User: The target is precorrin-2 dehydrogenase from Eubacteriales.

Target sequence: MNFPLFINLKDKKVLIVGAGAIAARRATVLTEFGAEVMVVAPAAGDSVRELAEAGRLVWKRHAFCEQDLEALNRSFLVIAATSDRAVNDHIVQLCHERHIPVNHAGDQTQCDFQFPAIVRNDPVVIGVNAGGKDHGLVKRVAAELREWMA

Starting minibinder: QSEEELFEAFEELLGNLDLEGAAKIYKELIESAKSEEQKKEYKEKMEEKMDNVNDGDSDLYDDIMKEAAQ

This is the structural model for those sequences.
Amino acid sequence: MNFPLFINLKDKKVLIVGAGAIAARRATVLTEFGAEVMVVAPAAGDSVRELAEAGRLVWKRHAFCEQDLEALNRSFLVIAATSDRAVNDHIVQLCHERHIPVNHAGDQTQCDFQFPAIVRNDPVVIGVNAGGKDHGLVKRVAAELREWMA
Amino acid sequence: QSEEELFEAFEELLGNLDLEGAAKIYKELIESAKSEEQKKEYKEKMEEKMDNVNDGDSDLYDDIMKEAAQ
């Protein structure tokens, strides 16, 4: 069971390795919450590309490699979200050796933190998480909260 | 492909974040079900495996269900 913690991400470095659909959603939300986001991936879809072109995040256009260790070492949080499980597992190992919290997008059991469904109506932020269970309930709860706060 | 092979393929595709591939397997399993009870069993097993993916809150489930509904 995850403890619900609110973290101030303003000016905190977050490294996202990968740029598929999951990585893109994480990059977008983390950028909205003020994190300094770097994406490392050889290719990316429109949302990551547009954020990078707008100066909202930094996109390093290559597959994760040894040159990225400096960025990883300086990271407050890391998200391993490539299409290669072995690469993601390795990133988790690197983070654990360095005591950096890491999220493995393909394996919930290798996550030090998780992303909730987010309901935001400034100044209120609500996170909804069911420990990776009953996705329909989480979505319904979040929708009802959004309607109530509208 | 056997039922067991399809479940293994589904889990592997989820672990590699191949959501389109996972959705195709989901649809194939649901369409292959021979009863409403088997359909429910397949759905529950696949949803349990989706719970293991980090983006497995509402967004992952929605992505899989949208692709499978085509």
């Amino acid at each position: 069971m995850n403890f619900p913690l609110f973290i101030n991400l303003k000016d905190k470095k977050v490294l996202i390795v990968g740029a598929g659909a999951i990585a893109a959603r994480r990059a977008t939300v983390l950028t909205e919450f003020g994190a300094e986001v770097m994406v490392v991936a050889p290719a990316a879809g429109d949302s990551v590309r547009e954020l990078a072109e707008a100066g909202r995040l930094v996109w390093k256009r290559h597959a994760f490699c040894e040159q990225d260790l400096e960025a990883l070492n300086r990271s407050f949080l890391v998200i391993a979200a490539t299409s290669d499980r072995a690469v993601n597992d390795h990133i988790v190992q690197l983070c654990h050796e360095r005591h950096i919290p890491v999220n493995h997008a393909g394996d919930q059991t290798q996550c030090d933190f998780q992303f909730p469904a987010i309901v935001r109506n400034d100044p209120v932020v609500i996170g909804v998480n069911a420990g990776g269970k009953d996705h329909g309930l989480v979505k319904r709860v979040a929708a009802e909260l959004r309607e109530w706060m509208a | 492909q056997s039922e067991e092979e399809l479940f293994e393929a589904f889990e592997e595709l989820l672990g590699n974040l191949d959501l389109e591939g996972a959705a195709k397997i989901y649809k194939e399993l649901i369409e292959s079900a021979k009863s409403e009870e088997q359909k429910k069993e397949y759905k529950e097993k696949m949803e349990e495996k989706m719970d293991n993916v980090n983006d497995g809150d509402s967004d992952l489930y929605d992505d899989i269900m949208k692709e499978a509904a085509q």

Model: Every structure and outcome here is predicted, and none comes from measurement.

User: The first variant makes the binder changes N52K, D55G and S58V. N52 shares a backbone hydrogen bond with target Q108, D55 forms a salt bridge with target R26, and S58 rests against target K139. Is this likely to hurt the interaction?

Model: No, it is predicted to help, and this becomes the current lead. K52 keeps the backbone bond, G55 bonds to the backbone of target G132, and V58 contacts target V138 and K139. Glycine's flexibility and valine's nonpolar surface may outweigh the lost salt bridge, though their effects cannot be separated.

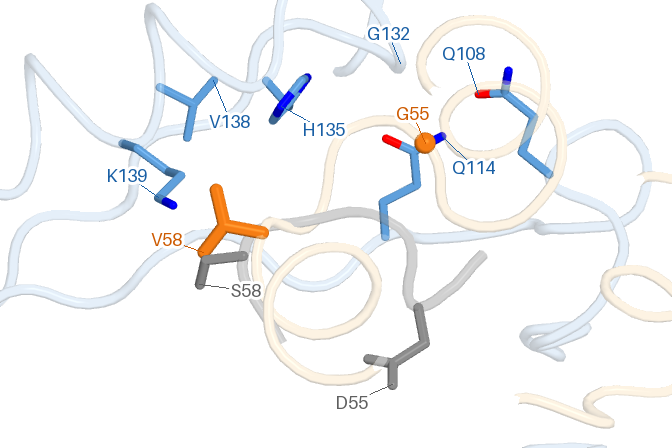
D55G and S58V near target G132, V138 and K139, with old side chains gray, new ones orange and target residues blue. Throughout, dashed lines are the polar contacts of just the one model drawn; the discussion ignores those that don't recur across predictions.

User: V53 lies against target G106 and bonds to the backbone of target Q108. What does V53F do to binding?

Model: It weakens predicted binding. F53 bonds to target D107's backbone instead, and binder K52 loses its bond to target Q108. The larger ring probably displaces this stretch.

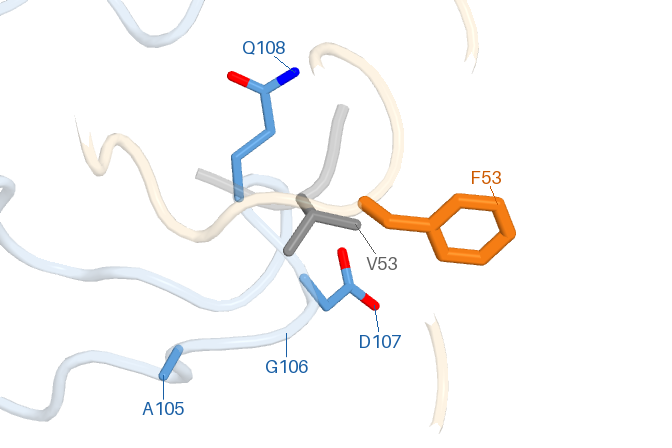
V53F beside target G106, D107 and Q108.

User: D51 touches target G132, and its backbone bonds to target Q108. Does the D51Y variant bind more tightly than the current lead?

Model: No, modelled binding is weaker. Y51 keeps both contacts and reaches target H135, which binder E47 no longer touches. The ring may simply crowd out a neighbour.

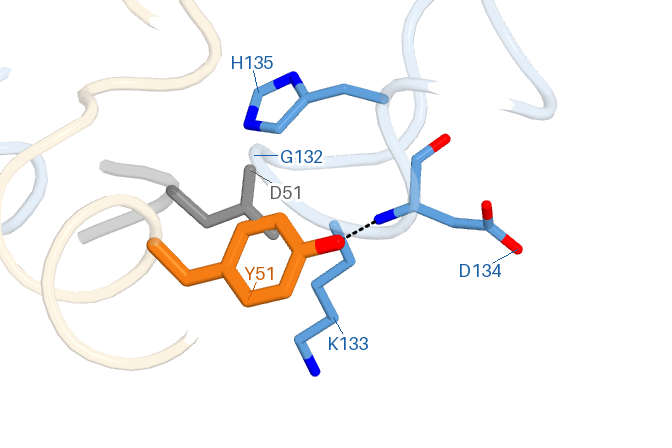
D51Y with target G132 through H135.

User: E12 has no lasting target contact, while D57 forms a salt bridge with target R26. In which direction do E12R and D57F push binding?

Model: Downward, by prediction. R12 still finds no steady partner, and F57 only grazes target R26 and F115. Losing the charge pair is a plausible cause, but neither change is tested alone.

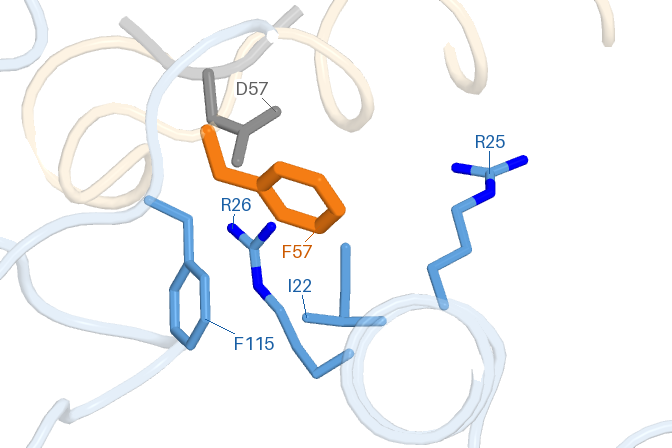
D57F near target R26 and F115.

User: L17 sits against target A81 and A105, K52 bonds to target Q108's backbone, and D62 pairs with target K139. Is the binder worse after L17E, K52M and D62Y?

Model: Yes, it is expected to bind far worse, with no reliable bound arrangement to inspect. Placing a charge against two alanines could be costly, though the other changes may contribute.

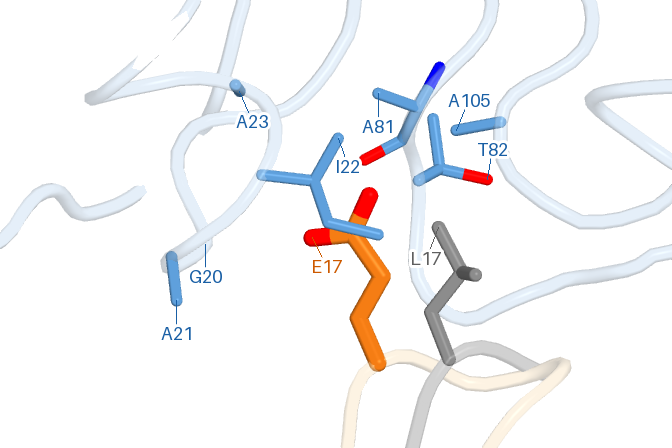
L17E with target I22, A81 and A105.

User: Back to D51, next to target G132 and Q108. After D51K, how well does the binder bind?

Model: Less well than before, the prediction suggests. K51 bonds to target K133's backbone and touches target H135, but binder E47 loses that histidine. As with tyrosine, a longer side chain may fit poorly.

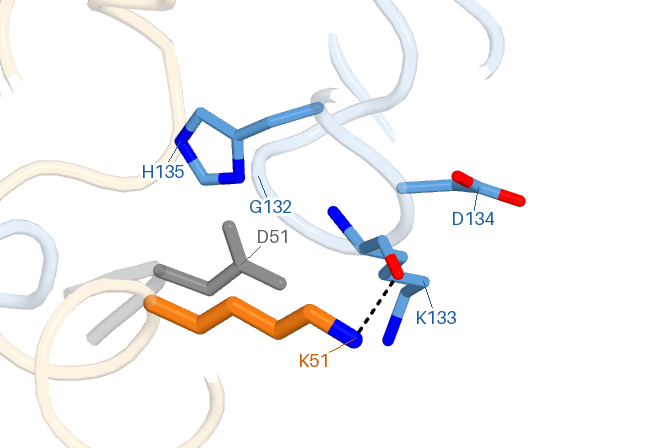
D51K beside target K133 and H135.

User: G56, in the binder's loop, only brushes target G132 and H135. Is G56N likely to hurt the interaction?

Model: No, it is expected to help, and it joins the current lead. N56 hydrogen-bonds to target Q108, Q114, N129 and the G132 backbone, while binder N54 and G55 gain bonds too. An amide both donates and accepts hydrogen bonds, which likely suits this polar patch.

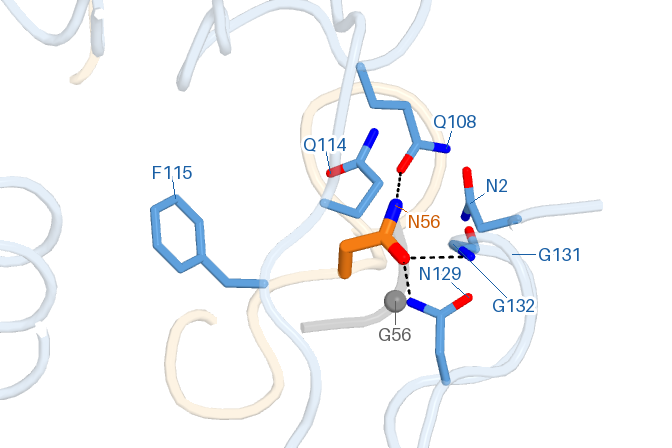
G56N among target Q108, Q114, N129 and G132.

User: L17 contacts target A81 and A105, while E47 and Y61 both touch target H135. What do L17K, E47D and Y61R do to binding?

Model: They greatly weaken predicted binding, leaving no trustworthy placement on the target. A charge again replaces the leucine, but disturbing two histidine contacts could also matter.

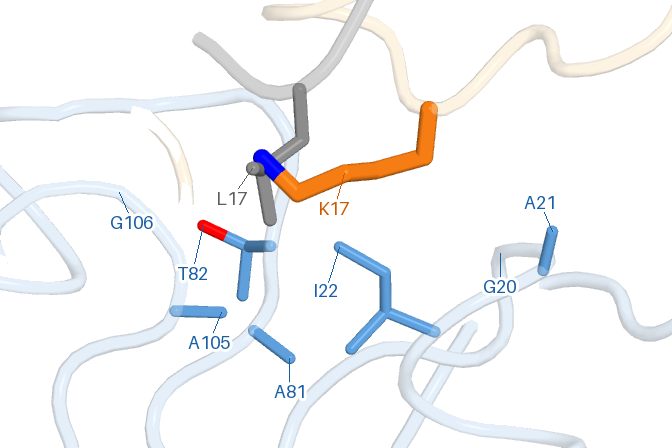
L17K near target A81, A105 and G106.

User: D51 now touches and hydrogen-bonds to target H135, alongside its backbone bond to target Q108. Does the D51G variant bind more tightly than the current lead?

Model: No, computed binding is weaker. G51 hardly reaches the target, and binder N56 loses bonds to target Q108 and G132. Glycine may loosen the third helix and the following loop, besides removing aspartate's own contacts.

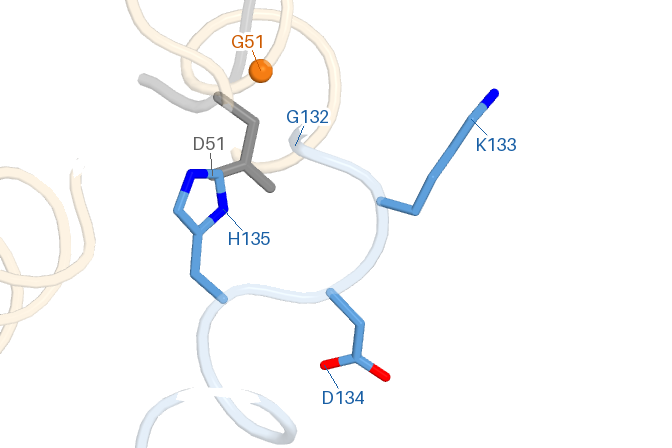
D51G beside target G132 and H135.

User: M50 has no consistent target contact, and D57 forms salt bridges with target R25 and R26. In which direction do M50F and D57Q push binding?

Model: Upward in the prediction, so both enter the current lead. F50 lies against target H135, while Q57 touches target I22 and hydrogen-bonds to target R26. The added packing may repay the lost salt bridges, but neither change can take sole credit.

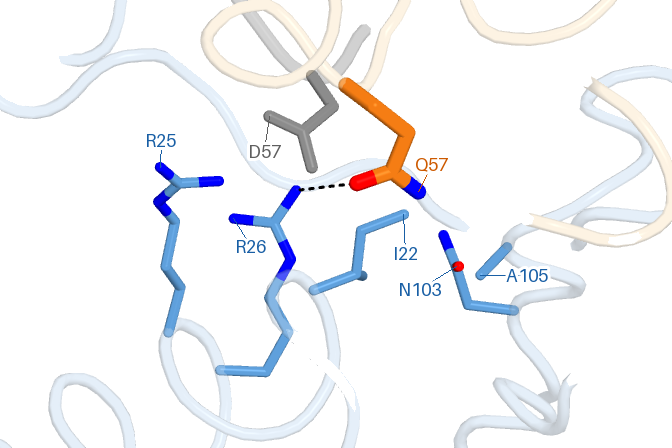
D57Q with target I22, R25 and R26.

User: L17 now nestles among target I22, A81, A105 and G106. Is the binder worse after L17K alone?

Model: Yes, it is predicted to bind far worse, and its position on the target becomes uncertain. This isolates position 17, where the largely nonpolar pocket probably cannot compensate for burying a charge.

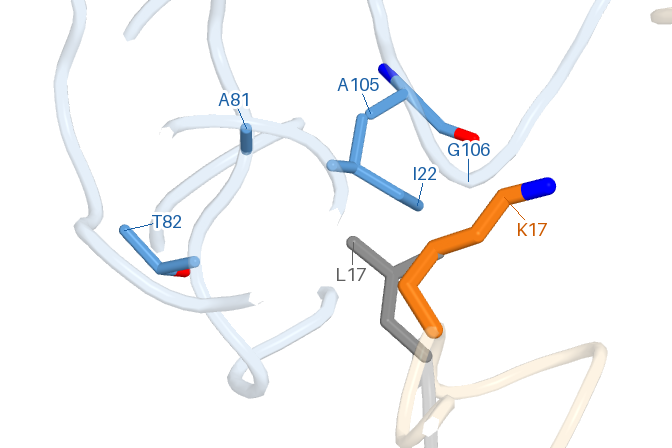
L17K with target I22, A81, A105 and G106.

User: D59, in the fourth helix, touches target R25 and pairs with target K139. After D59R, how well does the binder bind?

Model: Far less well, by prediction, with no dependable bound structure. Arginine is probably repelled by the positive side chains that complement aspartate.

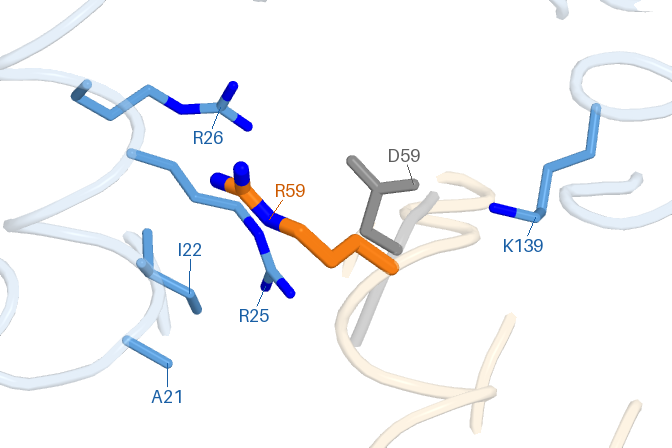
D59R overlaid on the current lead's pose, near target R25, R26 and K139.

User: N54 hydrogen-bonds to target A105's backbone. Is N54T likely to hurt the interaction?

Model: No, the modelled interaction stays about the same, and the current lead keeps N54. T54 preserves the bond, presumably because it is also small and polar, although binder K52 loses its bond to target Q108.

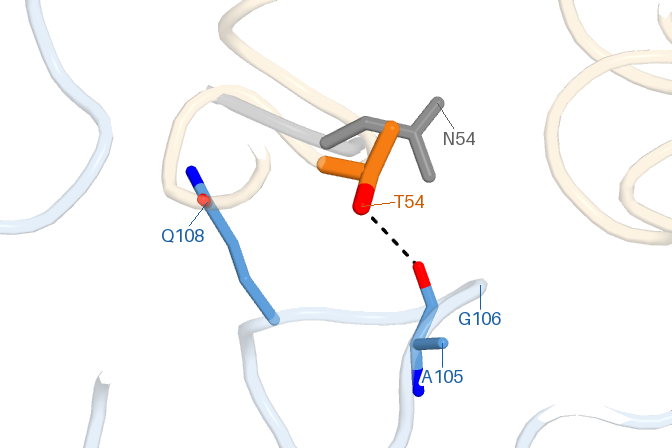
N54T beside target A105, G106 and Q108.

User: D51 now touches target K133, D134 and H135, bonding to that histidine's backbone and side chain and to target Q108. What does D51Y do in this setting?

Model: It sharply weakens predicted binding. Y51 still touches target K133 and H135 but makes none of those hydrogen bonds. The penalty may be larger this time because aspartate has more bonds to lose.

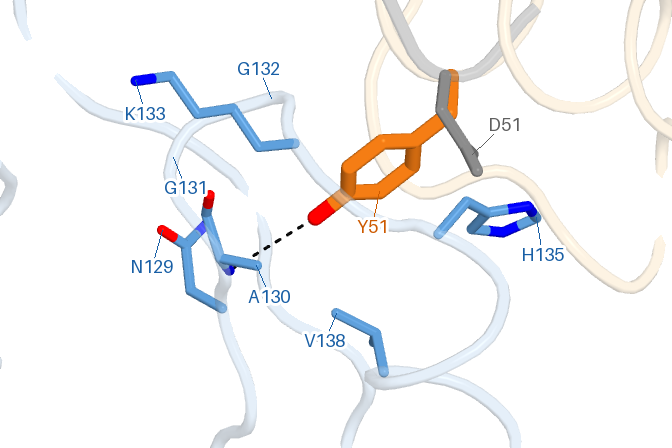
D51Y near target K133 and H135, with the old binder overlaid on the new pose.

User: L19 just skims target A21, and F50 rests on target H135. Does the variant with L19F and F50Q bind more tightly than the current lead?

Model: No, computed binding is much weaker. F19 reaches target I22 and Q50 still meets the histidine, but binder L17 loses target I22 and G106. Crowding near that leucine, losing the ring at position 50, or both could be responsible.

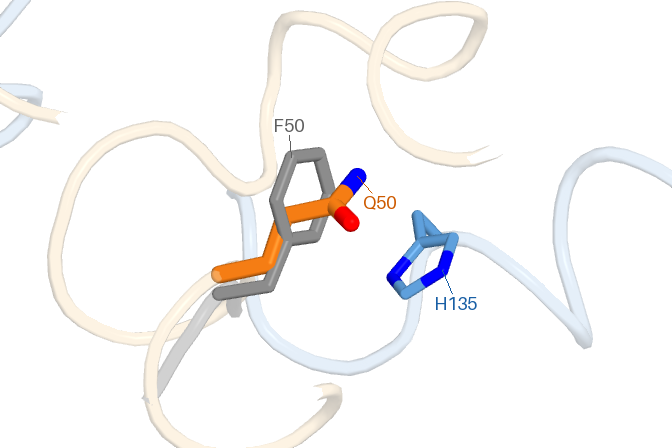
F50Q next to target H135.

User: L60, in the fourth helix, contacts target I22. In which direction does L60Y push binding?

Model: Upward, as modelled, making this the current lead. Y60 covers both target A21 and I22, and binder D59 regains a salt bridge with target R25. The broad ring likely suits this nonpolar face of the target helix.

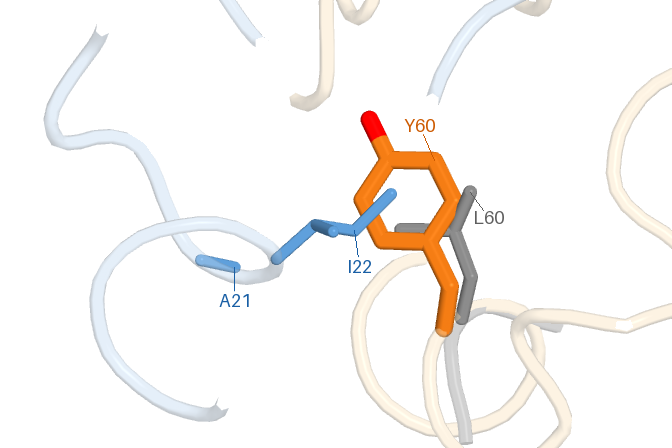
L60Y beside target A21 and I22.

User: F50 touches target H135, D51 bonds to target Q108 and H135, and N56 bonds to target Q108, N129 and G132. Is the binder worse after F50I, D51A and N56T?

Model: Yes, it is expected to bind far worse. I50 scarcely reaches the histidine, A51 merely touches target G132, and T56 bonds to target Q114 instead. Dismantling so much of the hydrogen-bond network probably matters, though each change's share is unknown.

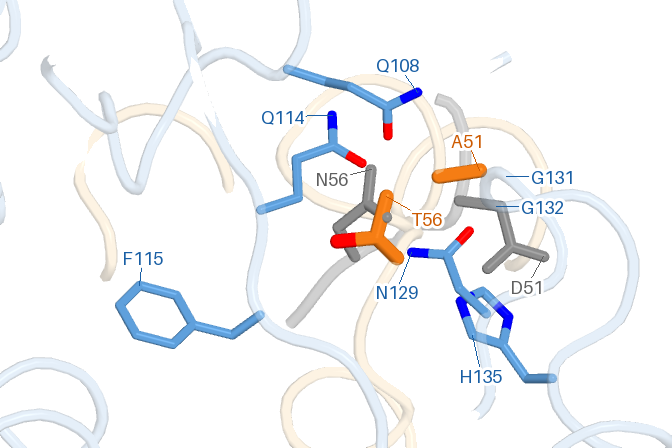
N56T and D51A among target Q108, Q114, G132 and H135.

User: N54 bonds to target A105's backbone, and G55's backbone bonds to target Q108. After N54D and G55D, how well does the binder bind?

Model: Much less well in the prediction, and no credible complex emerges to explain why. Aspartate cannot donate a side-chain hydrogen bond as asparagine and threonine can, and adjacent negative charges may distort the loop.

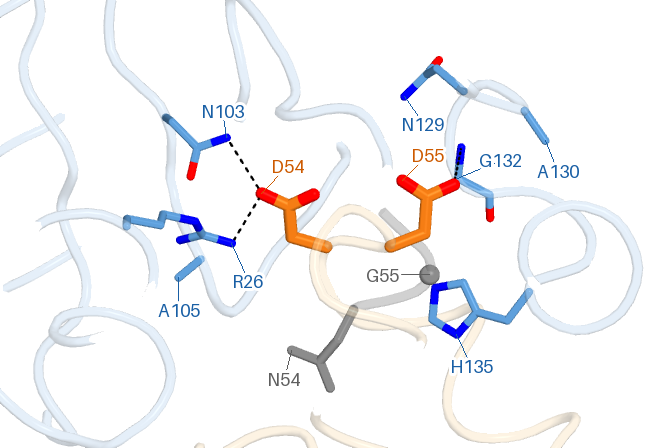
N54D and G55D near target R26, A105 and G132.

User: Which design comes out best overall?

Model: The variant that adds L60Y, which is predicted to bind far better than the start and has a confidently modelled interface. It carries M50F, N52K, D55G, G56N, D57Q, S58V and L60Y.

Final sequence: QSEEELFEAFEELLGNLDLEGAAKIYKELIESAKSEEQKKEYKEKMEEKFDKVNGNQVDYYDDIMKEAAQ

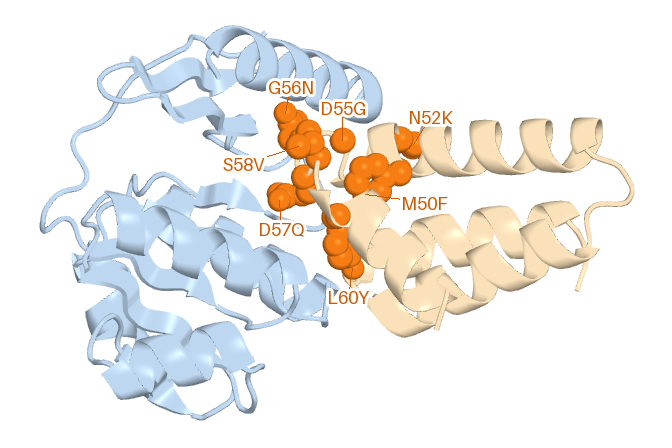
The final complex, with the target pale blue, the binder pale orange and side chains that differ from the start as orange spheres.

User: What does this target want from a binder?

Model: The predictions favor a hydrogen-bonded core with nonpolar contacts around it. On the binder, that means a short, polar D51 against target H135 and an amide at N56 among target Q108, N129 and G132. Position 54 accepts asparagine or threonine. Nonpolar L17 suits the pocket at target A81 and A105, aromatic Y60 covers target A21 and I22, and acidic D59 complements target R25 and K139, alongside binder D62 and D63. Binder F50, K52, G55, Q57 and V58 are supported only as parts of combined changes.

The predictions disfavor a charge at binder position 17, arginine at 59, a bulky ring at 53, and every tested replacement of D51, larger or smaller.